Reading side-chain substitutions in an antibody Fv against a DUF6194 protein

The surface this Fv covers on its target, a DUF6194 domain-containing protein, is made largely of loops, with some helix and strand alongside. It mixes aromatic rings with acidic side chains and exposed backbone. All the structures and binding outcomes here are computed, not measured.

Target sequence: MNEESIRRFIASEFAGVDADIGSKEAGSPEIAWRDTFFIYDPQRNLEGSRRFPFATIVTKDYGDFDDKSNLNRPEVFRLNIGVSKETYRSLFPDEAEHDFTALDVLLPHPVYGPNHWVCVLNPSETTFEKLKPLLTEAYRIAVRRFESRASSRE

Starting Fv: VH: QVQLRESGPGLVKPSQTLSLTCTVSGDSDEYAVYYWNWIRQRPGRGLEWIGYILSDGSSDYNPSLRSRIAISLETAKNQLSLRLSSVSAADTAIYYCARAEIPVPRDDPGPSFRFWGQGTLVTVSS VL: DIQMTQSPSSLSASVGDRVTITCRASHNIYELLNWYQQKPGKAPKLLIYAASNLQSGVPSRFSGSGSRTDFTLTISSLQPEDFAAYYCQQGYSKRATFGQGTRLEIK

The predicted pose of the binder on its target:
Amino acid sequence: MNEESIRRFIASEFAGVDADIGSKEAGSPEIAWRDTFFIYDPQRNLEGSRRFPFATIVTKDYGDFDDKSNLNRPEVFRLNIGVSKETYRSLFPDEAEHDFTALDVLLPHPVYGPNHWVCVLNPSETTFEKLKPLLTEAYRIAVRRFESRASSRE
Amino acid sequence: QVQLRESGPGLVKPSQTLSLTCTVSGDSDEYAVYYWNWIRQRPGRGLEWIGYILSDGSSDYNPSLRSRIAISLETAKNQLSLRLSSVSAADTAIYYCARAEIPVPRDDPGPSFRFWGQGTLVTVSS
Amino acid sequence: DIQMTQSPSSLSASVGDRVTITCRASHNIYELLNWYQQKPGKAPKLLIYAASNLQSGVPSRFSGSGSRTDFTLTISSLQPEDFAAYYCQQGYSKRATFGQGTRLEIK
Repeated sequence: MNEESIRRFIASEFAGVDADIGSKEAGSPEIAWRDTFFIYDPQRNLEGSRRFPFATIVTKDYGDFDDKSNLNRPEVFRLNIGVSKETYRSLFPDEAEHDFTALDVLLPHPVYGPNHWVCVLNPSETTFEKLKPLLTEAYRIAVRRFESRASSRE
Repeated sequence: QVQLRESGPGLVKPSQTLSLTCTVSGDSDEYAVYYWNWIRQRPGRGLEWIGYILSDGSSDYNPSLRSRIAISLETAKNQLSLRLSSVSAADTAIYYCARAEIPVPRDDPGPSFRFWGQGTLVTVSS
Repeated sequence: DIQMTQSPSSLSASVGDRVTITCRASHNIYELLNWYQQKPGKAPKLLIYAASNLQSGVPSRFSGSGSRTDFTLTISSLQPEDFAAYYCQQGYSKRATFGQGTRLEIK
């Protein structure tokens, strides 16, 4: 799977998703160029911190905050997925050590693992099929949060 | 909302250890990873970063103070601690705790110290 | 270590003036620069994050610009309540570093 095929899958499978790709032409900050943020924003009107992604594709290390995956290798990207606490604990029940640089391996997110994020670098088609249920769950979580906040504003 | 409050003795004698605590209350975003900082301001001087600690216990310190600093976090109590050993008059300062978050890449990324305690003055005097 | 060089160290200006404070980083920090205001006896207050984003509740006369190594804080029409110290701070590393500060005095 490459970045574009992942974007196409998510955009076609899940309604109301804004697949926001950072670029110079779009006026994005340089730190976010070539990254993708999948946001449930059915009216395309969320701003600021309300644009919280349920999944991301990142293509480079982020200073000393997010540097354990060695993303500065050519052609390497990391798909990140925000899952439930229950799903995360089922996937990673033990405090095992992980090689965060490994390709095509389902891993805890090296930074946001404590917040139930998981990741895969350069997923194969076979691995991506296993990620589809996780993406579906992450999406459903984002929809529920969106609907809860909309009710609070009324 | 999020509130931070520093506490500890206002007067410490030279060569002793300065010990401060910071208590945190208010809402947390379960999808963000926070890291905790101590920052000080000596009389007539600017802001000086002392060190940070993450919830997993990993930490780093200002190199000029590293040999004398210990920072700890008791997550069950939402309590951040600073110990600075072998103090002198040069350690007289207002001490702040501050919270930052480690960003997930998004449209407005970047850590900032959005939440500060009100500060506590520590005077080092015989 | 990322060094932050802030200029000027102090300045005096009249109400209504346009004021500019600059900050230079020793390393590329992208847009990850924050600006703080500190009034006497108070904790610092975040004004601008990620170079150009205005923090909620901050008056629109404050603006920030810059990227990579060179950054600017601008107050478009100085008000009496803007008497304060101003600090830049790089947020590229968890090892935060501050500029030395700018003291703004109102004539």

Numbering runs sequentially along each chain and follows no antibody scheme. Binder residues are labelled heavy or light. At the start, CDR-H1 lies against target Phe52, Tyr112, Asn115 and Arg145, while CDR-H3 reaches across target Phe65 and Tyr112. CDR-L1 covers target Pro29 to Ile31, and CDR-L3 follows target Gly63 to Phe65. Each variant is built on, and compared with, the best design so far, called the parent.

For light Glu31→Ser, predicted binding to the target is steady. This CDR-L1 glutamate rests against target Pro29 and Glu30 and hydrogen bonds to the latter's backbone, at the price of bringing like charges together. Serine makes no lasting contact, and a backbone hydrogen bond from heavy Val104 to target Tyr112 also goes. Relief of the repulsion may offset those losses. The parent stays.

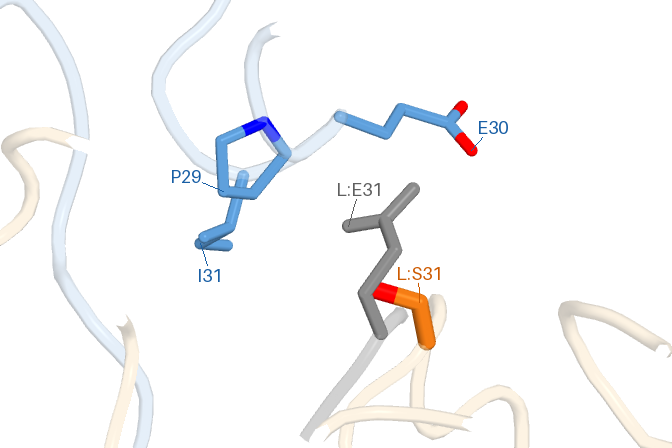
Light Glu31→Ser beside target Pro29, Glu30 and Ile31, with the old side chain in gray, the new one in orange and target residues in blue. Only one of the repeated predictions is pictured each time, with dashes for its possible hydrogen bonds; the discussion ignores those that don't recur across predictions.

Against the target, heavy Val104→Gln makes for a better predicted binder. In CDR-H3, both residues lie against target Tyr112 and make a backbone hydrogen bond to it. Elsewhere, heavy Ile102 leaves target Val111, and heavy Asp107 loses its salt bridge to target Arg51. Glutamine is longer and more polar, but the contacts don't explain the gain. The substitution is carried forward.

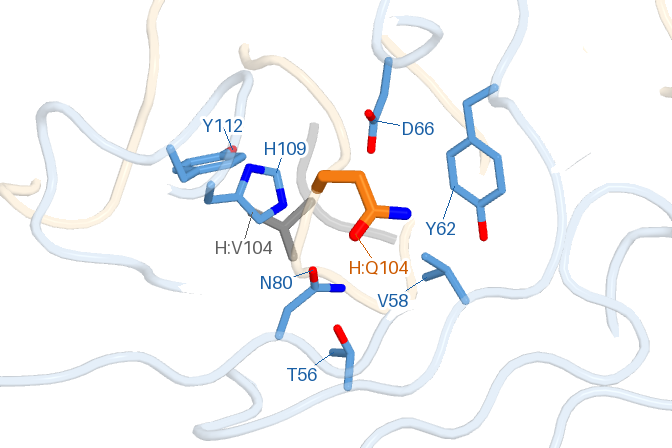
Heavy Val104→Gln among target residues including Tyr62, His109 and Tyr112.

Per the model, binding after heavy Asp107→Thr moves neither up nor down relative to the parent. The CDR-H3 aspartate leans on target Phe37 but sits near the negative charge of target Asp20. Threonine only grazes target Arg51 and Pro53. Removing a repulsion while giving up packing is plausibly an even trade, and the aspartate stays.

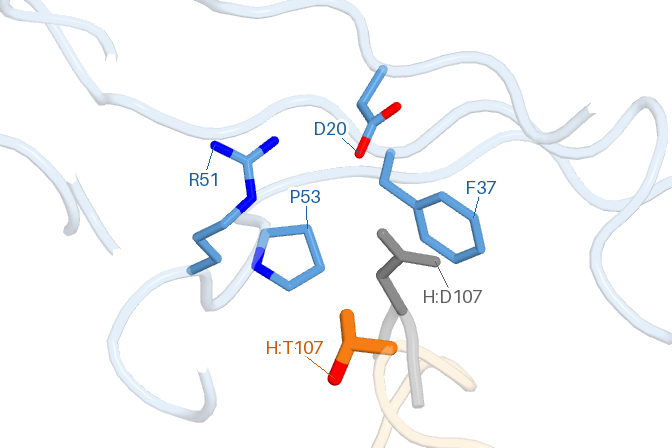
Heavy Asp107→Thr with target Asp20, Phe37, Arg51 and Pro53.

In the heavy Ile102→Leu variant, the binder's modelled hold on the target is essentially unchanged. Leucine keeps this CDR-H3 position against target Phe65, though the backbone hydrogen bond to target Tyr112 disappears. An equally large hydrocarbon side chain seems to suit the ring about as well. The parent keeps its isoleucine.

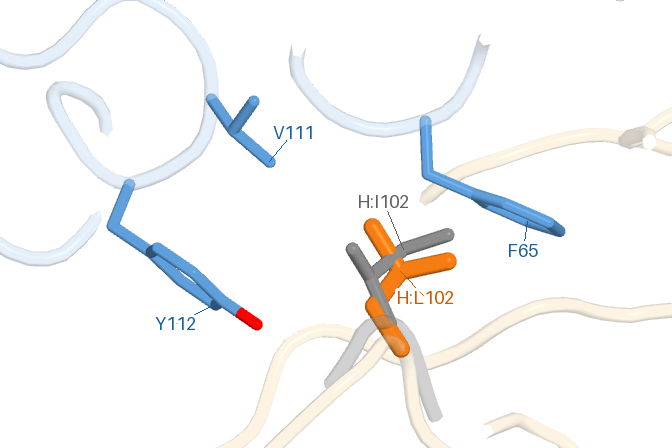
Heavy Ile102→Leu next to target Phe65, Val111 and Tyr112.

The model says light Lys94→Ile weakens the interface with the target. This CDR-L3 lysine lies along target Asp64 and Phe65, hydrogen bonding to the aspartate through its own backbone and to the aspartate's backbone through its side chain. Isoleucine keeps the first bond and still touches Asp64, but loses the second bond and the Phe65 contact. Lysine's reach and amino group probably count for more than the contacts CDR-H3 gains with target Phe37, Val111 and Tyr112. The variant is dropped.

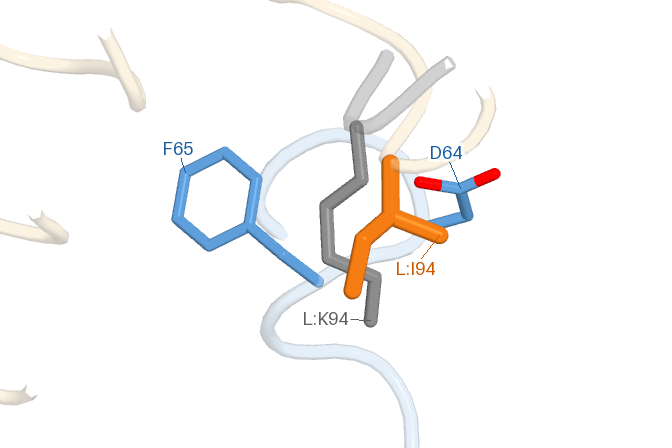
Light Lys94→Ile at target Asp64 and Phe65.

For heavy Pro105→Arg, computed binding to the target is higher. The CDR-H3 proline sits against target Tyr112 and Trp117. Arginine instead forms a salt bridge with target Asp20, lies against target Phe37 and Pro53, and hydrogen bonds to the backbone of target Arg51, while heavy Gln104 takes over the Trp117 contact. A long side chain tipped with hydrogen bond donors apparently gains enough here to tolerate the nearby positive charge of Arg51. This becomes the parent.

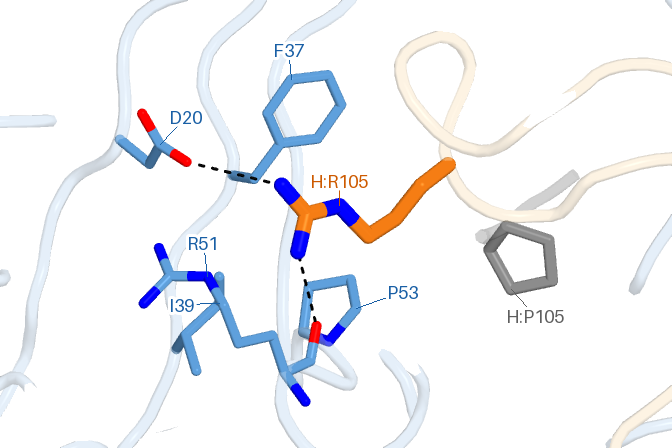
Heavy Pro105→Arg near target Asp20, Phe37, Arg51 and Pro53, with the old binder overlaid on the new pose.

Light Lys94→Asn is predicted to make a far worse binder against this target. Asparagine retains the backbone hydrogen bond to target Asp64 and the contact with target Phe65. It gives up the packing against Asp64, the bond to that residue's backbone, and the salt bridge that lysine makes with it in this parent. Heavy Gln104 also leaves target Phe52. Polarity without length or charge seems insufficient, and lysine stays.

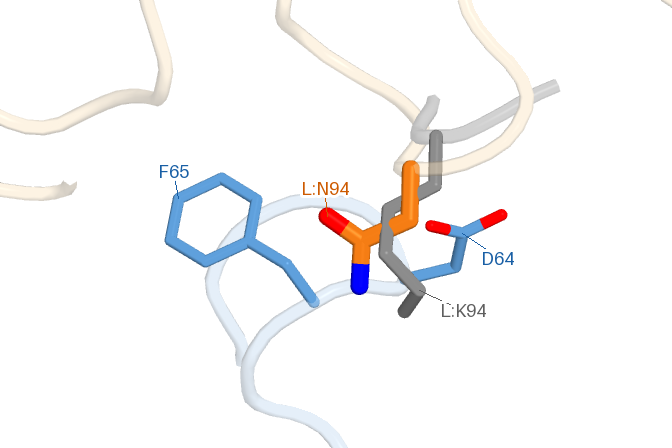
Light Lys94→Asn beside target Asp64 and Phe65.

After heavy Pro109→Leu, modelled binding stays about level with the parent. Neither residue holds a consistent target contact at this CDR-H3 position. The pose does shift: a backbone hydrogen bond to target Tyr112 passes from heavy Ile102 to heavy Pro103, heavy Gln104 meets target Asn115, and heavy Asp107 meets target Tyr62. The rearrangement brings no clear benefit, so proline remains.

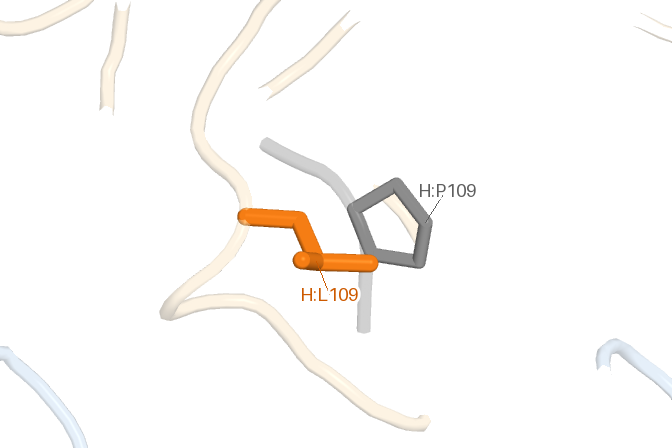
Heavy Pro109→Leu with the old binder superimposed on the new pose and no target residue near enough to draw.

In the heavy Ile102→Thr variant, the binder's predicted hold on the target is much weaker. Threonine still meets target Phe65 but loses target Val111 and the backbone hydrogen bond to target Tyr112. Light Lys94 also stops packing against target Asp64, and new heavy-chain contacts with target Gly22, Arg51 and Asn115 don't compensate. Leucine lacked the same hydrogen bond without penalty in an earlier parent, so threonine's smaller, more polar side chain is the likelier problem. Isoleucine is retained.

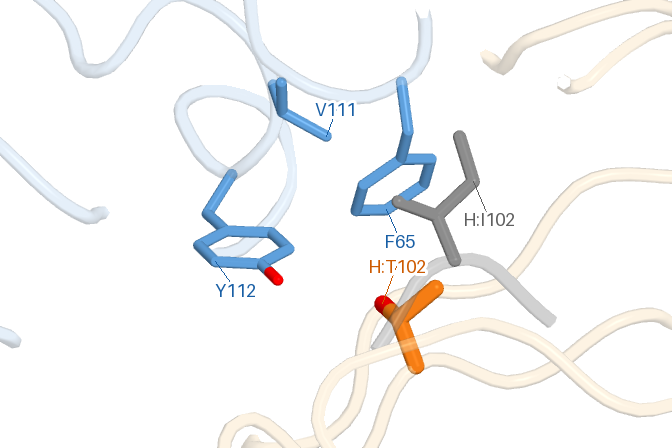
Heavy Ile102→Thr with target Phe65, Val111 and Tyr112.

The model says heavy Arg106→Ile strengthens the interface with the target. This CDR-H3 arginine touches target Val58 and Tyr62, bonds to the backbone of target Lys60 and pairs with target Asp66, but lies near the like charge of target Arg78. Isoleucine settles on a different patch, formed by target Asp20, Ser28, Ala32 and Phe37. Next door, heavy Arg105 gains packing against target Gly48 and a hydrogen bond to its backbone. A compact hydrophobic fit and a repositioned neighbour appear to outweigh the lost salt bridge. The substitution is kept.

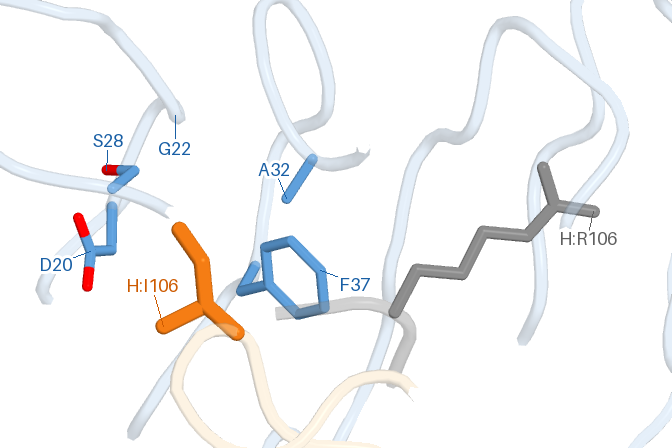
Heavy Arg106→Ile among target Asp20, Ser28, Ala32 and Phe37, with the old binder overlaid on the new pose.

For light Glu31→Ser on this parent, predicted binding to the target is far lower. Serine again gives up the contacts with target Pro29 and Glu30. This time heavy Arg105 also lets go of target Gly48, and heavy Pro109 of target Ile31, despite new heavy-chain packing at target Tyr62 and Phe65. The same substitution was neutral earlier, which suggests that the altered CDR-H3 relies more on support from CDR-L1. Glutamate stays.

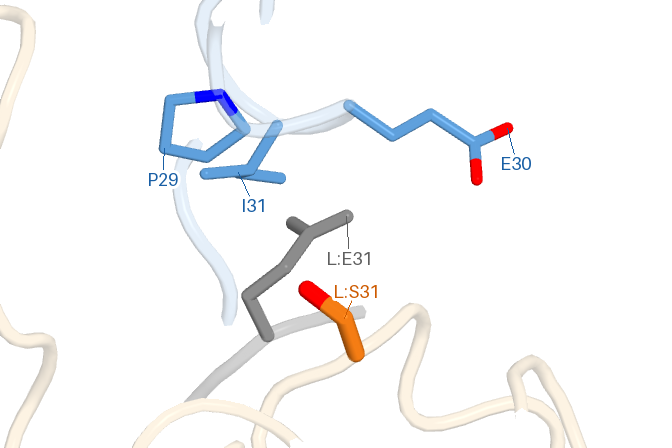
Light Glu31→Ser facing target Pro29, Glu30 and Ile31.

Against the target, light Tyr92→Arg is expected to make a worse binder. The CDR-L3 tyrosine covers target Gly63 and shares a backbone-to-backbone hydrogen bond with target Asp64. Arginine merely brushes that loop. A flat ring can lie close over a glycine, and here it may also hold the main chain in position for the bond. The parent is unchanged.

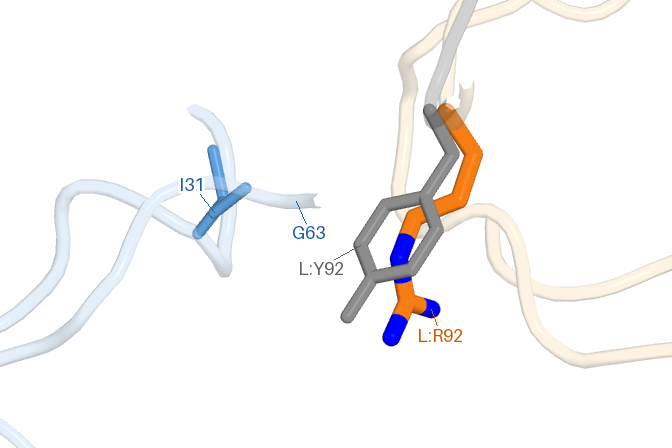
Light Tyr92→Arg near target Ile31 and Gly63.

Per the model, binding after heavy Ile106→Tyr moves downward from the parent. Tyrosine touches the same patch as isoleucine and adds target Pro29. However, heavy Arg105 loses its hydrogen bond to target Gly48, and packing around target Tyr62 and Phe65 is reshuffled. The ring may be too bulky to fit without disturbing its neighbours, so touching more of the target need not help. Isoleucine stays.

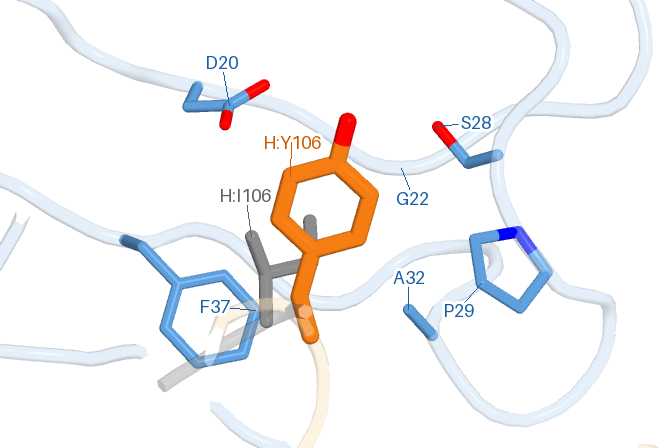
Heavy Ile106→Tyr with target Asp20, Ser28, Pro29, Ala32 and Phe37.

In the light Lys94→His variant, the binder's computed hold on the target is far weaker. Histidine preserves the hydrogen bonding with target Asp64 and the contact with target Phe65, but not the salt bridge to Asp64. Since histidine is mostly uncharged at neutral pH, this points to lysine's charge, although heavy Arg105 also loses its hydrogen bond to target Gly48. The variant is set aside.

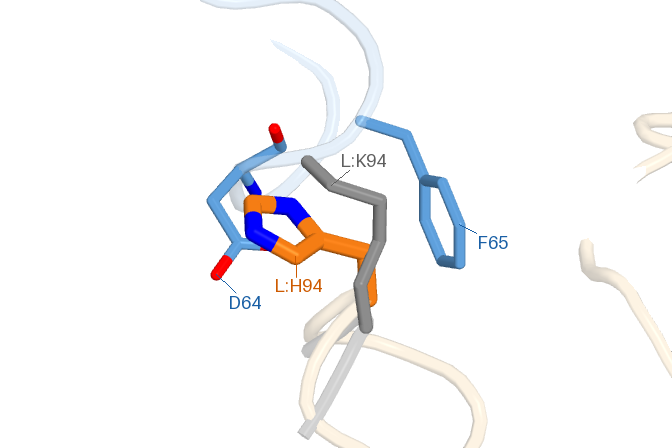
Light Lys94→His against target Asp64 and Phe65.

The model has heavy Tyr31→Arg weakening the interface. In CDR-H1, the tyrosine lies against target Phe52 and Arg145. Arginine keeps only Phe52 and brings its charge near target Arg149, so a neutral ring probably suits this basic patch better. The hydrogen bond from heavy Arg105 to target Gly48 is also lost, as is the packing of light Glu31 against target Glu30. Tyrosine remains.

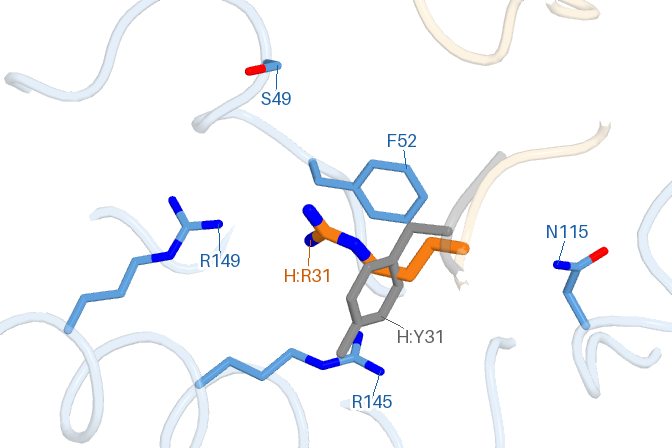
Heavy Tyr31→Arg among target residues including Phe52, Arg145 and Arg149.

For light Ser93→Gly, predicted binding to the target is much lower. The CDR-L3 serine hydrogen bonds to target Asp64, which glycine, with no hydroxyl, hardly reaches. Light Tyr92 loses its backbone bond to the same aspartate, heavy Pro109 leaves target Tyr62, and heavy Tyr35 replaces light Leu32 on target Phe65. Glycine's flexibility may spread the damage beyond the missing bond. Serine stays.

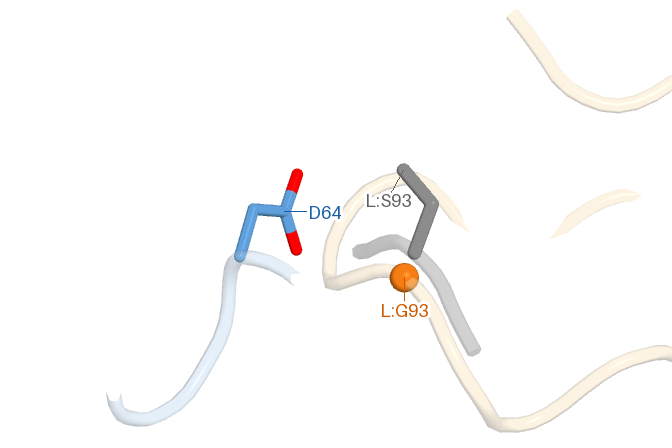
Light Ser93→Gly beside target Asp64.

The best design overall carries heavy Val104→Gln/Pro105→Arg/Arg106→Ile, all in CDR-H3, with the light chain unchanged. It is predicted to bind far better than the starting Fv, and its interface is modelled with confidence.

Final Fv: VH: QVQLRESGPGLVKPSQTLSLTCTVSGDSDEYAVYYWNWIRQRPGRGLEWIGYILSDGSSDYNPSLRSRIAISLETAKNQLSLRLSSVSAADTAIYYCARAEIPQRIDDPGPSFRFWGQGTLVTVSS VL: DIQMTQSPSSLSASVGDRVTITCRASHNIYELLNWYQQKPGKAPKLLIYAASNLQSGVPSRFSGSGSRTDFTLTISSLQPEDFAAYYCQQGYSKRATFGQGTRLEIK

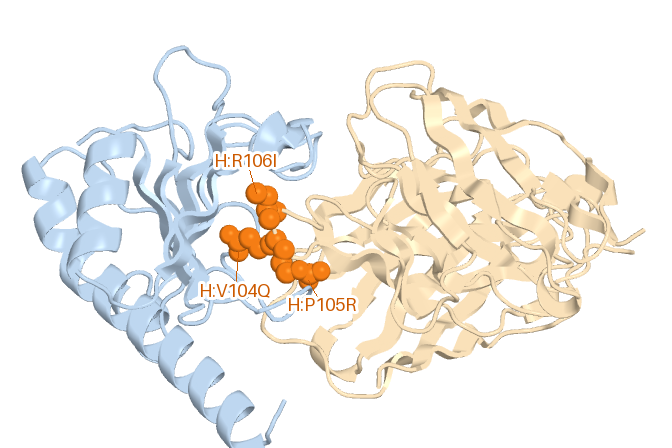
The whole final complex, with the target in pale blue, the binder in pale orange and the side chains that differ from the start as orange spheres.

So what does this target want? In CDR-H3, the predictions favor a sizeable aliphatic residue at heavy 102 against target Phe65, and glutamine at heavy 104 against target Tyr112 and Trp117. They favor arginine at heavy 105, which ends up at target Gly48 and Ser49 without its earlier salt bridge. At heavy 106, they prefer compact, hydrophobic isoleucine for the patch around target Ala32 and Phe37.

They also favor keeping the CDR-L3 grip around target Asp64: a ring at light 92, a hydroxyl at light 93 and a long, positive side chain at light 94, where every replacement tried lowers predicted binding. Heavy Tyr31 is worth keeping against target Phe52 and Arg145, as is light Glu31 against target Pro29 and Glu30 once CDR-H3 has changed. The predictions argue against a small polar residue at heavy 102, a bulky ring at heavy 106, arginine in place of the tyrosines at heavy 31 and light 92, glycine at light 93, and an uncharged residue at light 94.